# Designing a minibinder against a C-type lysozyme inhibitor domain-containing protein

The target is a C-type lysozyme inhibitor domain-containing protein from Rhodospirillales.

Target sequence: MKILFFTFSFLFFISTVKAGSVDGRAILCKSSKQIDQDNPWRGYFFEKGQVFSLHIHGYDTIKLKLGNYSYGGGTKYIVWGRYRQTLDRKTLKLNDATCSLSSKDKIKTFLNQIITRAKIENKL

Starting binder: SEEEDEAEAEKILQAMKAFIKKNPDVAQFASRFERVMSSGLSKRSKKRLLNKAFKALAAFYSDDDGPAMSSEDEEEFLSLMSRMRRFQ

The two are predicted to dock like this:
Amino acid sequence: MKILFFTFSFLFFISTVKAGSVDGRAILCKSSKQIDQDNPWRGYFFEKGQVFSLHIHGYDTIKLKLGNYSYGGGTKYIVWGRYRQTLDRKTLKLNDATCSLSSKDKIKTFLNQIITRAKIENKL
Amino acid sequence: SEEEDEAEAEKILQAMKAFIKKNPDVAQFASRFERVMSSGLSKRSKKRLLNKAFKALAAFYSDDDGPAMSSEDEEEFLSLMSRMRRFQ
Repeated sequence: MKILFFTFSFLFFISTVKAGSVDGRAILCKSSKQIDQDNPWRGYFFEKGQVFSLHIHGYDTIKLKLGNYSYGGGTKYIVWGRYRQTLDRKTLKLNDATCSLSSKDKIKTFLNQIITRAKIENKL
Repeated sequence: SEEEDEAEAEKILQAMKAFIKKNPDVAQFASRFERVMSSGLSKRSKKRLLNKAFKALAAFYSDDDGPAMSSEDEEEFLSLMSRMRRFQ
């Protein structure tokens, strides 16, 4: 009985430790729906409590600040924007899009590789 | 046709002006779009300069310390950029 009480106290200390910030993390998402875009790939990265997106537009990489993120469902979701873009932290689903864990630099490199290949293939 | 291109460019300009009206932190870009449209430059030069103005506006939103673009505005903005690029 005292041993169980001691282990409960230890678990309480572990459970009170705040989950680490998602700042410095990034995801690469592939949209299944494309309207007027050259590329289905979208990157998202988290810095200083903010969400940023990375897109390809023509031969350029475009970065856009999307604002503050918050947690939803305890810490299960990361949420941002007026329409509550919702990222499930376990499944890495952003609404209906499937995403993979990455980094800001890896995403930039990946998008730039796509741009470079497009420049080579488009002879006009 | 040139008439369809001019109508589409004007629709894109009006949508961008409406976007800027909703986002007063970028009001300075309205005059840039207006100066290009009111210039005596060729249609090709105007399209090139408008595309540059769109890219400059996107760069303004890339600043870590600058204004944020709402998620609903993001899709509208990217769509407008794609429509303008297609004219080139």

All structures and outcomes here are computed, and none has been measured at the bench.

## Helix 3 and the loop after it

Predicted binding verdict for D64R in the binder: worsened. In the starting design, our first reference, the loop residue Asp64 forms a salt bridge with target Lys63, packs against Phe52 and hydrogen-bonds through its backbone to Lys65. It also sits near the target's Glu47, so a positive charge might look attractive. But arginine would face a like charge in Lys63, which may be why the mutant has no reliable pose.

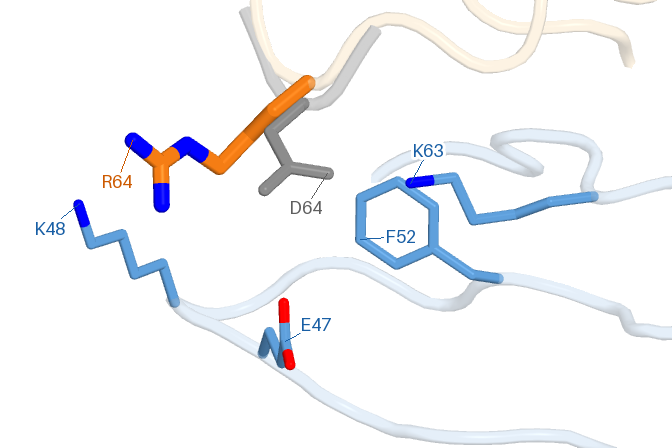
D64R beside target Glu47, Phe52 and Lys63, with the old side chain in gray, the new one in orange and target residues in blue. Throughout, dashed lines are the polar contacts of just the one model drawn; the text counts only contacts that most of the models share.

The N51D variant shows better predicted binding. Asn51, on helix 3, has no consistent partner, whereas Asp51 hydrogen-bonds to target His57, and binder Ala58 now packs against target Ile62. A carboxylate is a good acceptor for a histidine NH and probably helps anchor the helix. This mutant becomes the reference.

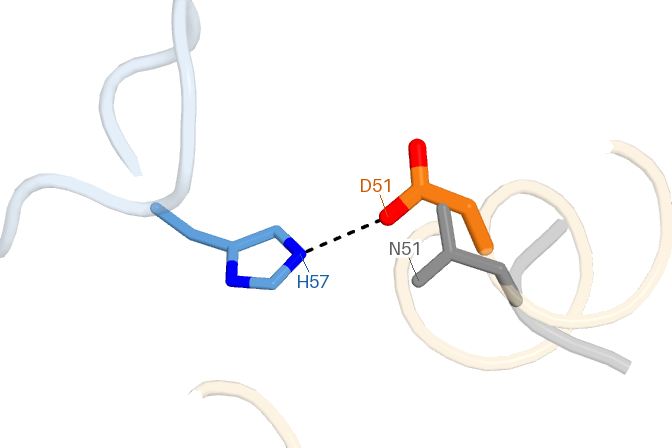
N51D with target His57.

If S62P is made, binding is likely to be much poorer. Binder Ser62 rests against target Lys63 and hydrogen-bonds to it through the backbone. Proline lacks an amide hydrogen and fits badly late in a helix, so it may distort this segment. No convincing complex emerges.

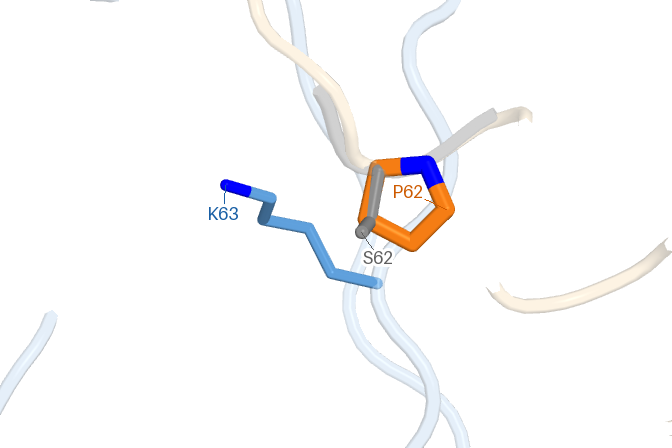
S62P with target Lys63.

## Side chains along helices 3 and 4

Scoring E75R with R86W suggests poorer binding. On helix 4, Glu75 loses its salt bridge with target Arg42, and the replacement arginine lies near the like-charged Lys33. Binder Arg86 only grazes target Gln37, and tryptophan finds no lasting contact. Binder Asp64 also leaves target Phe52. The charge reversal is the natural suspect, but the substitutions are not tested separately.

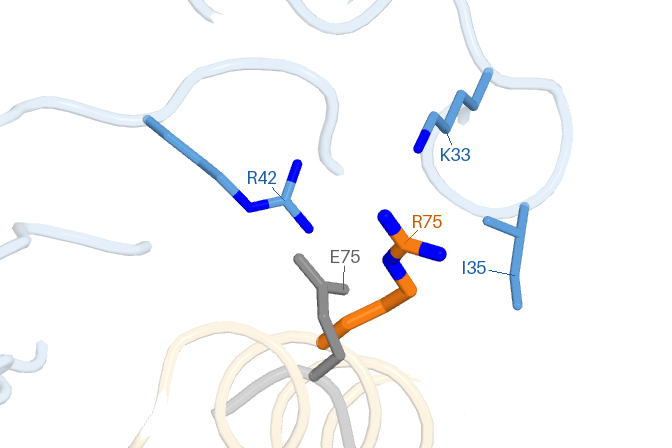
E75R with target Lys33, Ile35 and Arg42.

Introducing Y61W and D64Y is expected to lower binding sharply. Binder Tyr61 makes a backbone-to-backbone hydrogen bond with target Lys65, which tryptophan could in principle keep. Tyr64, like Arg64 earlier, cannot supply the negative charge that pairs with target Lys63. The mutant has no dependable pose, and either substitution could be responsible.

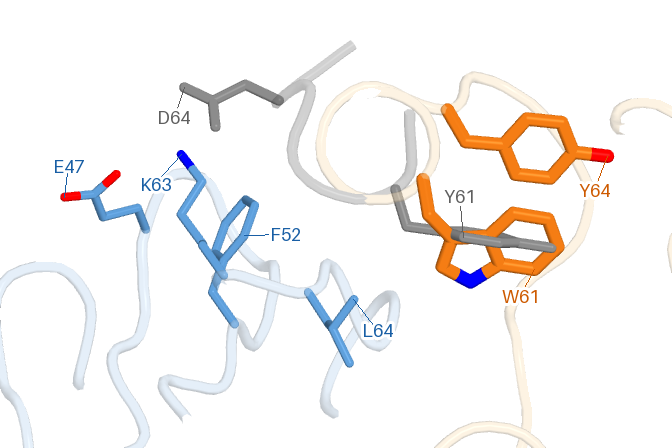
D64Y and Y61W laid onto the earlier design's pose, with target Glu47, Phe52, Lys63 and Leu64.

The computed verdict for S62E: greatly worsened. Glutamate might seem a good partner for target Lys63, yet the model cannot place this mutant with confidence. Since both proline and glutamate fare badly, I infer that serine's particular fit against Lys63 matters more than charge pairing.

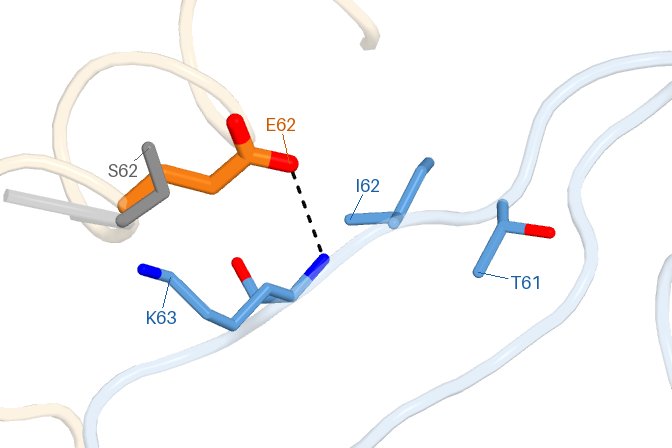
S62E with target Thr61, Ile62 and Lys63.

The L78I variant shows essentially unchanged predicted binding. Either isomer packs against target His55, so the position seems to tolerate a small change in hydrophobic shape. Binder Ala58 loses its packing on target Ile62, and binder Glu74 its hydrogen bond to His55, at no evident cost. The reference keeps Leu78.

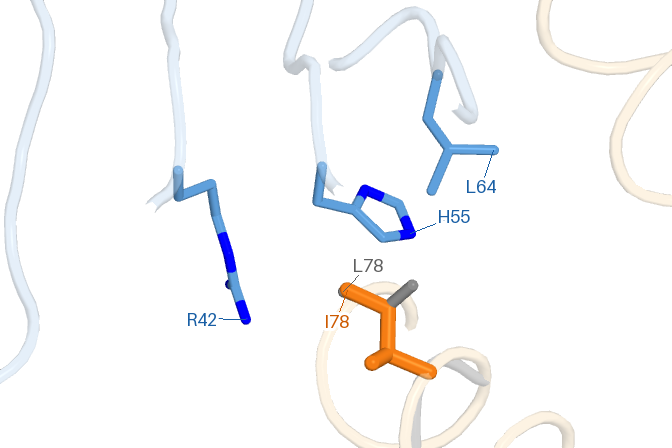
L78I with target Arg42, His55 and Leu64.

If E72L and E75V are made together, binding is likely to be far poorer. Binder Glu72 forms a salt bridge with target Arg82 and both packs against and hydrogen-bonds to Tyr83, while binder Glu75 pairs with target Arg42. Hydrophobic side chains can make neither salt bridge, and no credible pose remains. Helix 4 probably needs acidic character here, though the two losses cannot be separated.

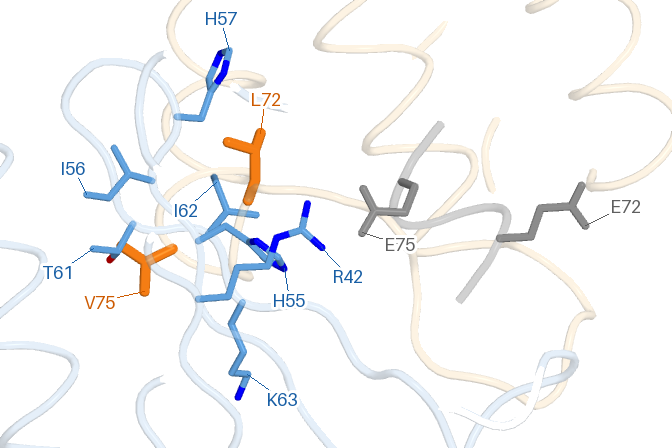
E72L and E75V laid onto the earlier design's pose, with target residues including Arg42, His55 and His57.

Scoring K55P with D64L suggests much poorer binding. The pair removes the salt bridges from binder Lys55 to target Asp60 and from binder Asp64 to target Lys63, and it puts a proline inside helix 3. Any of these could explain why the mutant has no reliable placement.

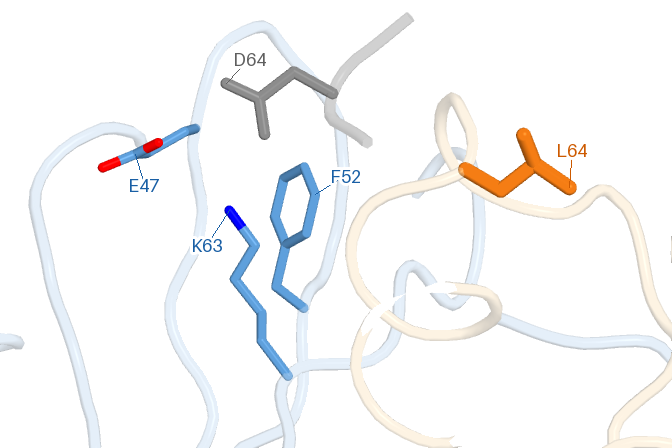
D64L laid onto the earlier design's pose, with target Glu47, Phe52 and Lys63.

Introducing A58N and S82T is predicted to weaken binding severely. Binder Ala58 packs against target Ile62, while binder Ser82 just brushes target Asp36, Asp38 and His57. Asparagine brings a larger, polar group to a hydrophobic contact, and threonine's branching is awkward in a helix. With no trustworthy pose, both explanations remain guesses.

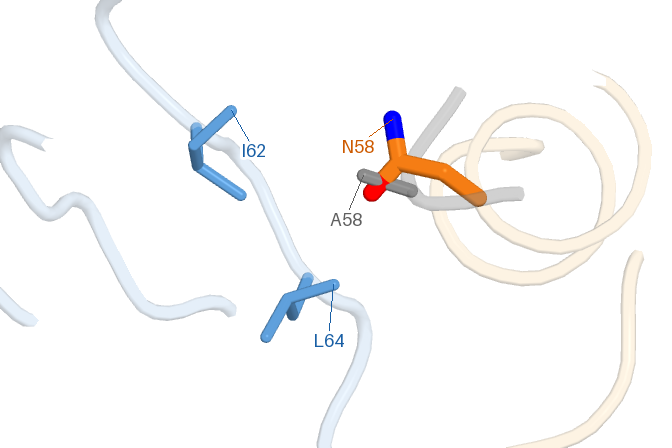
A58N with target Ile62 and Leu64.

Predicted verdict for K55A alone: worsened. Alanine loses the salt bridge to target Asp60 and gains no stable contact. Farther away, binder Glu75 picks up a salt bridge with target Lys33 but also approaches the like-charged Asp36. Because alanine suits helices, the loss points to the lysine side chain itself being useful.

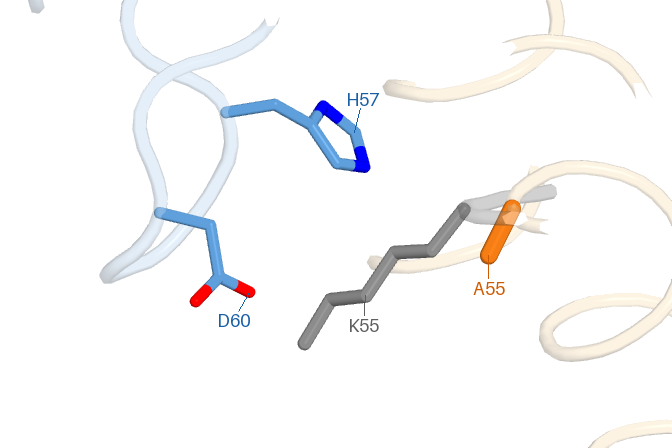
K55A with target His57 and Asp60.

The D51E and A68V double mutant shows far poorer modelled binding, with no well-defined pose. Glutamate keeps the charge of Asp51, but its extra length may spoil the hydrogen bond to target His57. In the loop, Ala68 lies against target Lys65 and Leu66, where valine may be too bulky. Neither can be blamed individually.

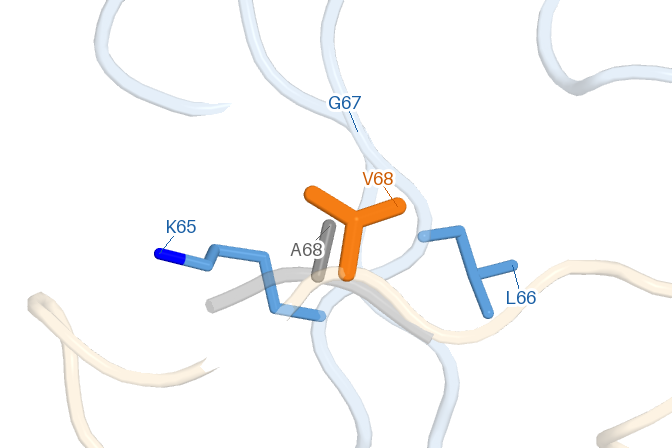
A68V with target Lys65, Leu66 and Gly67.

If E74H is made, binding is likely to be better. Binder Glu74 hydrogen-bonds to target Ser53 and His55 and packs against Leu66. Histidine keeps the Ser53 bond and the Leu66 contact and adds packing against Tyr44, so a polar ring appears to suit this partly hydrophobic patch. Binder Phe54 and Lys55 also settle against target His57, while binder Arg85 leaves it and contacts shift around binder Ser71 and Glu72. This mutant is the new reference.

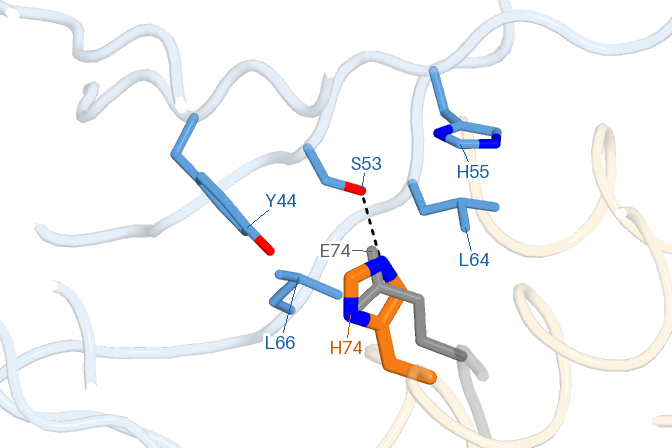
E74H with target Tyr44, Ser53, His55, Leu64 and Leu66.

Scoring A58M with S62A suggests a large drop in binding. Ala58 by now only skims target residues Ile62 to Leu64. Methionine reaches target His57, but binder Phe54 loses its contact there. Ala62 scarcely meets target Lys63 and lacks the backbone hydrogen bond that serine made. The Lys55 salt bridge to target Asp60 and the packing of Met69 on target Leu64 also disappear. New contacts at binder Ser71 and Glu72 apparently cannot compensate, and either substitution may drive the rearrangement.

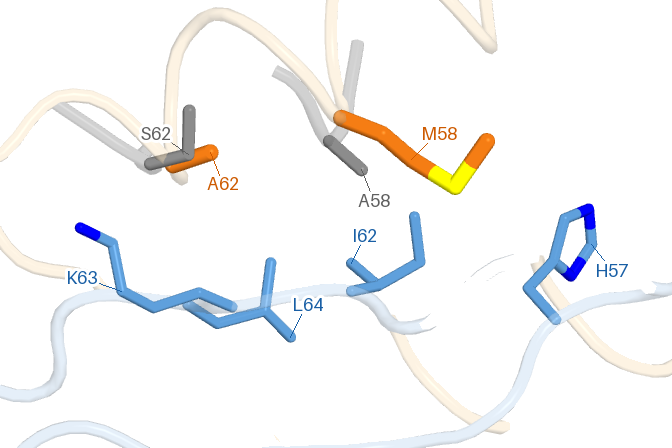
A58M and S62A with target His57, Ile62, Lys63 and Leu64.

## The helical bundle

Introducing F60E is expected to lower binding. Neither side chain at this helix 3 position contacts the target consistently, so the effect is presumably indirect, perhaps through the binder's own packing. Binder Ser62 loses its hydrogen bond to target Lys63, and binder Asp64 moves off target Phe52, although binder Asp63, Ser70 and Ser71 gain contacts.

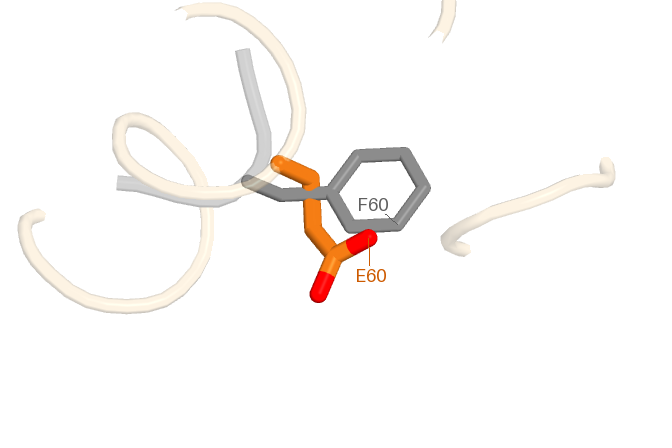
F60E, with no target residue close enough to draw.

The computed verdict for F19E with K52E: improved. Neither position, on helix 1 and helix 3 respectively, has a steady target contact before or after. The gains appear on helix 4, where Met84 packs against target His57, and Arg85 packs against target Asn39 and hydrogen-bonds to the backbone of Ile56. The contacts do not reveal how the substitutions cause this or which matters more. Both are carried into the reference.

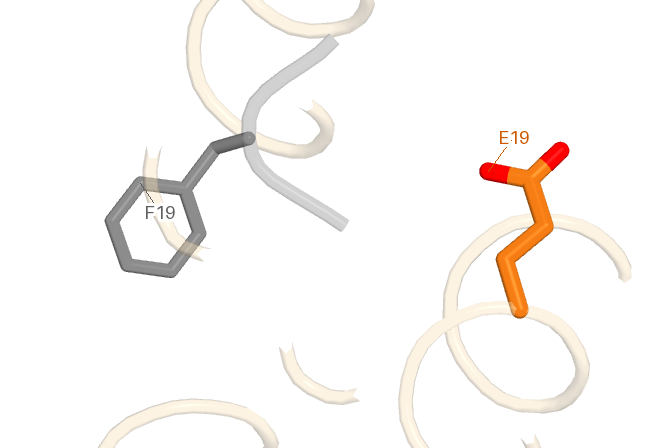
F19E, with the old binder laid onto the new pose and no target residue close enough to draw.

## The loop leading into helix 4

The M69F variant shows much poorer predicted binding. Binder Met69 packs against target Leu64 and makes a backbone-to-backbone hydrogen bond with Lys65. A rigid ring may not fit where flexible methionine does, and could pull that backbone out of line. The model finds no convincing pose.

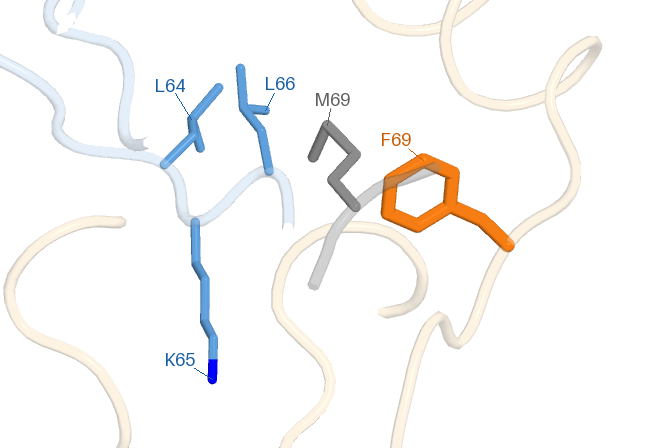
M69F laid onto the earlier design's pose, with target Leu64, Lys65 and Leu66.

If G66S is made, binding is likely to be comparable. Serine preserves glycine's backbone hydrogen bond to target Lys65, so a small side chain seems acceptable. Binder Asp64 and Ala68 lose their packing on target Phe52 and Lys65 respectively, with little apparent consequence. The reference keeps Gly66.

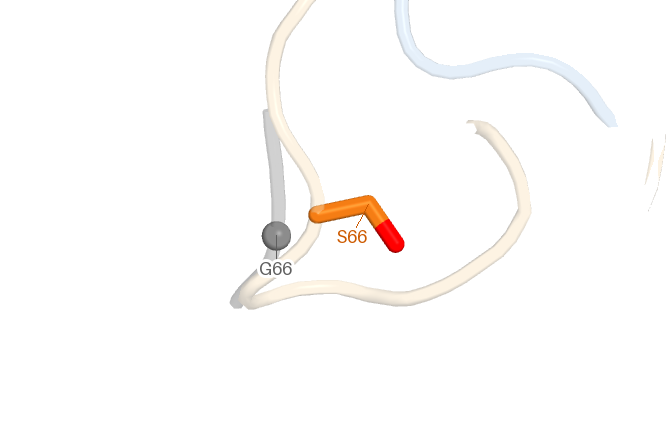
G66S, with no target residue close enough to draw.

## What the target wants

The best design carries F19E, N51D, K52E and E74H. It is predicted to bind far better than the starting binder, with a confidently modelled interface.

Final binder: SEEEDEAEAEKILQAMKAEIKKNPDVAQFASRFERVMSSGLSKRSKKRLLDEAFKALAAFYSDDDGPAMSSEDHEEFLSLMSRMRRFQ

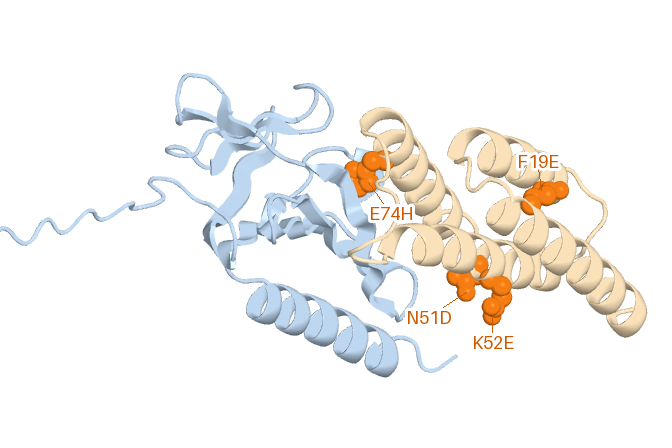
The whole final complex, with the target in pale blue, the binder in pale orange and side chains that differ from the start as orange spheres.

The predictions favor a binder that follows the target strand from Ile62 to Leu66, with backbone hydrogen bonds from binder Tyr61, Ser62, Asp64, Gly66 and Met69. They favor serine at 62, an acid at 64 facing target Lys63, and flexible methionine at 69. Small residues at 58 and 68 look safest, though that evidence comes only from double mutants.

On helix 3, the preferred residues are a short acid at 51 for target His57 and lysine at 55 for target Asp60. On helix 4, they are histidine at 74 for the patch around target Ser53, His55 and Leu66, and leucine or isoleucine at 78 against His55. Glutamates at 72 and 75 appear worth keeping, and in the final model both pair with target Arg84. Away from the interface, the models favor Glu19 and Glu52 as a pair.

The changes to avoid, by these predictions, are prolines in helix 3, loss or reversal of the charges that form salt bridges, an aromatic ring at 69, and glutamate in place of Phe60.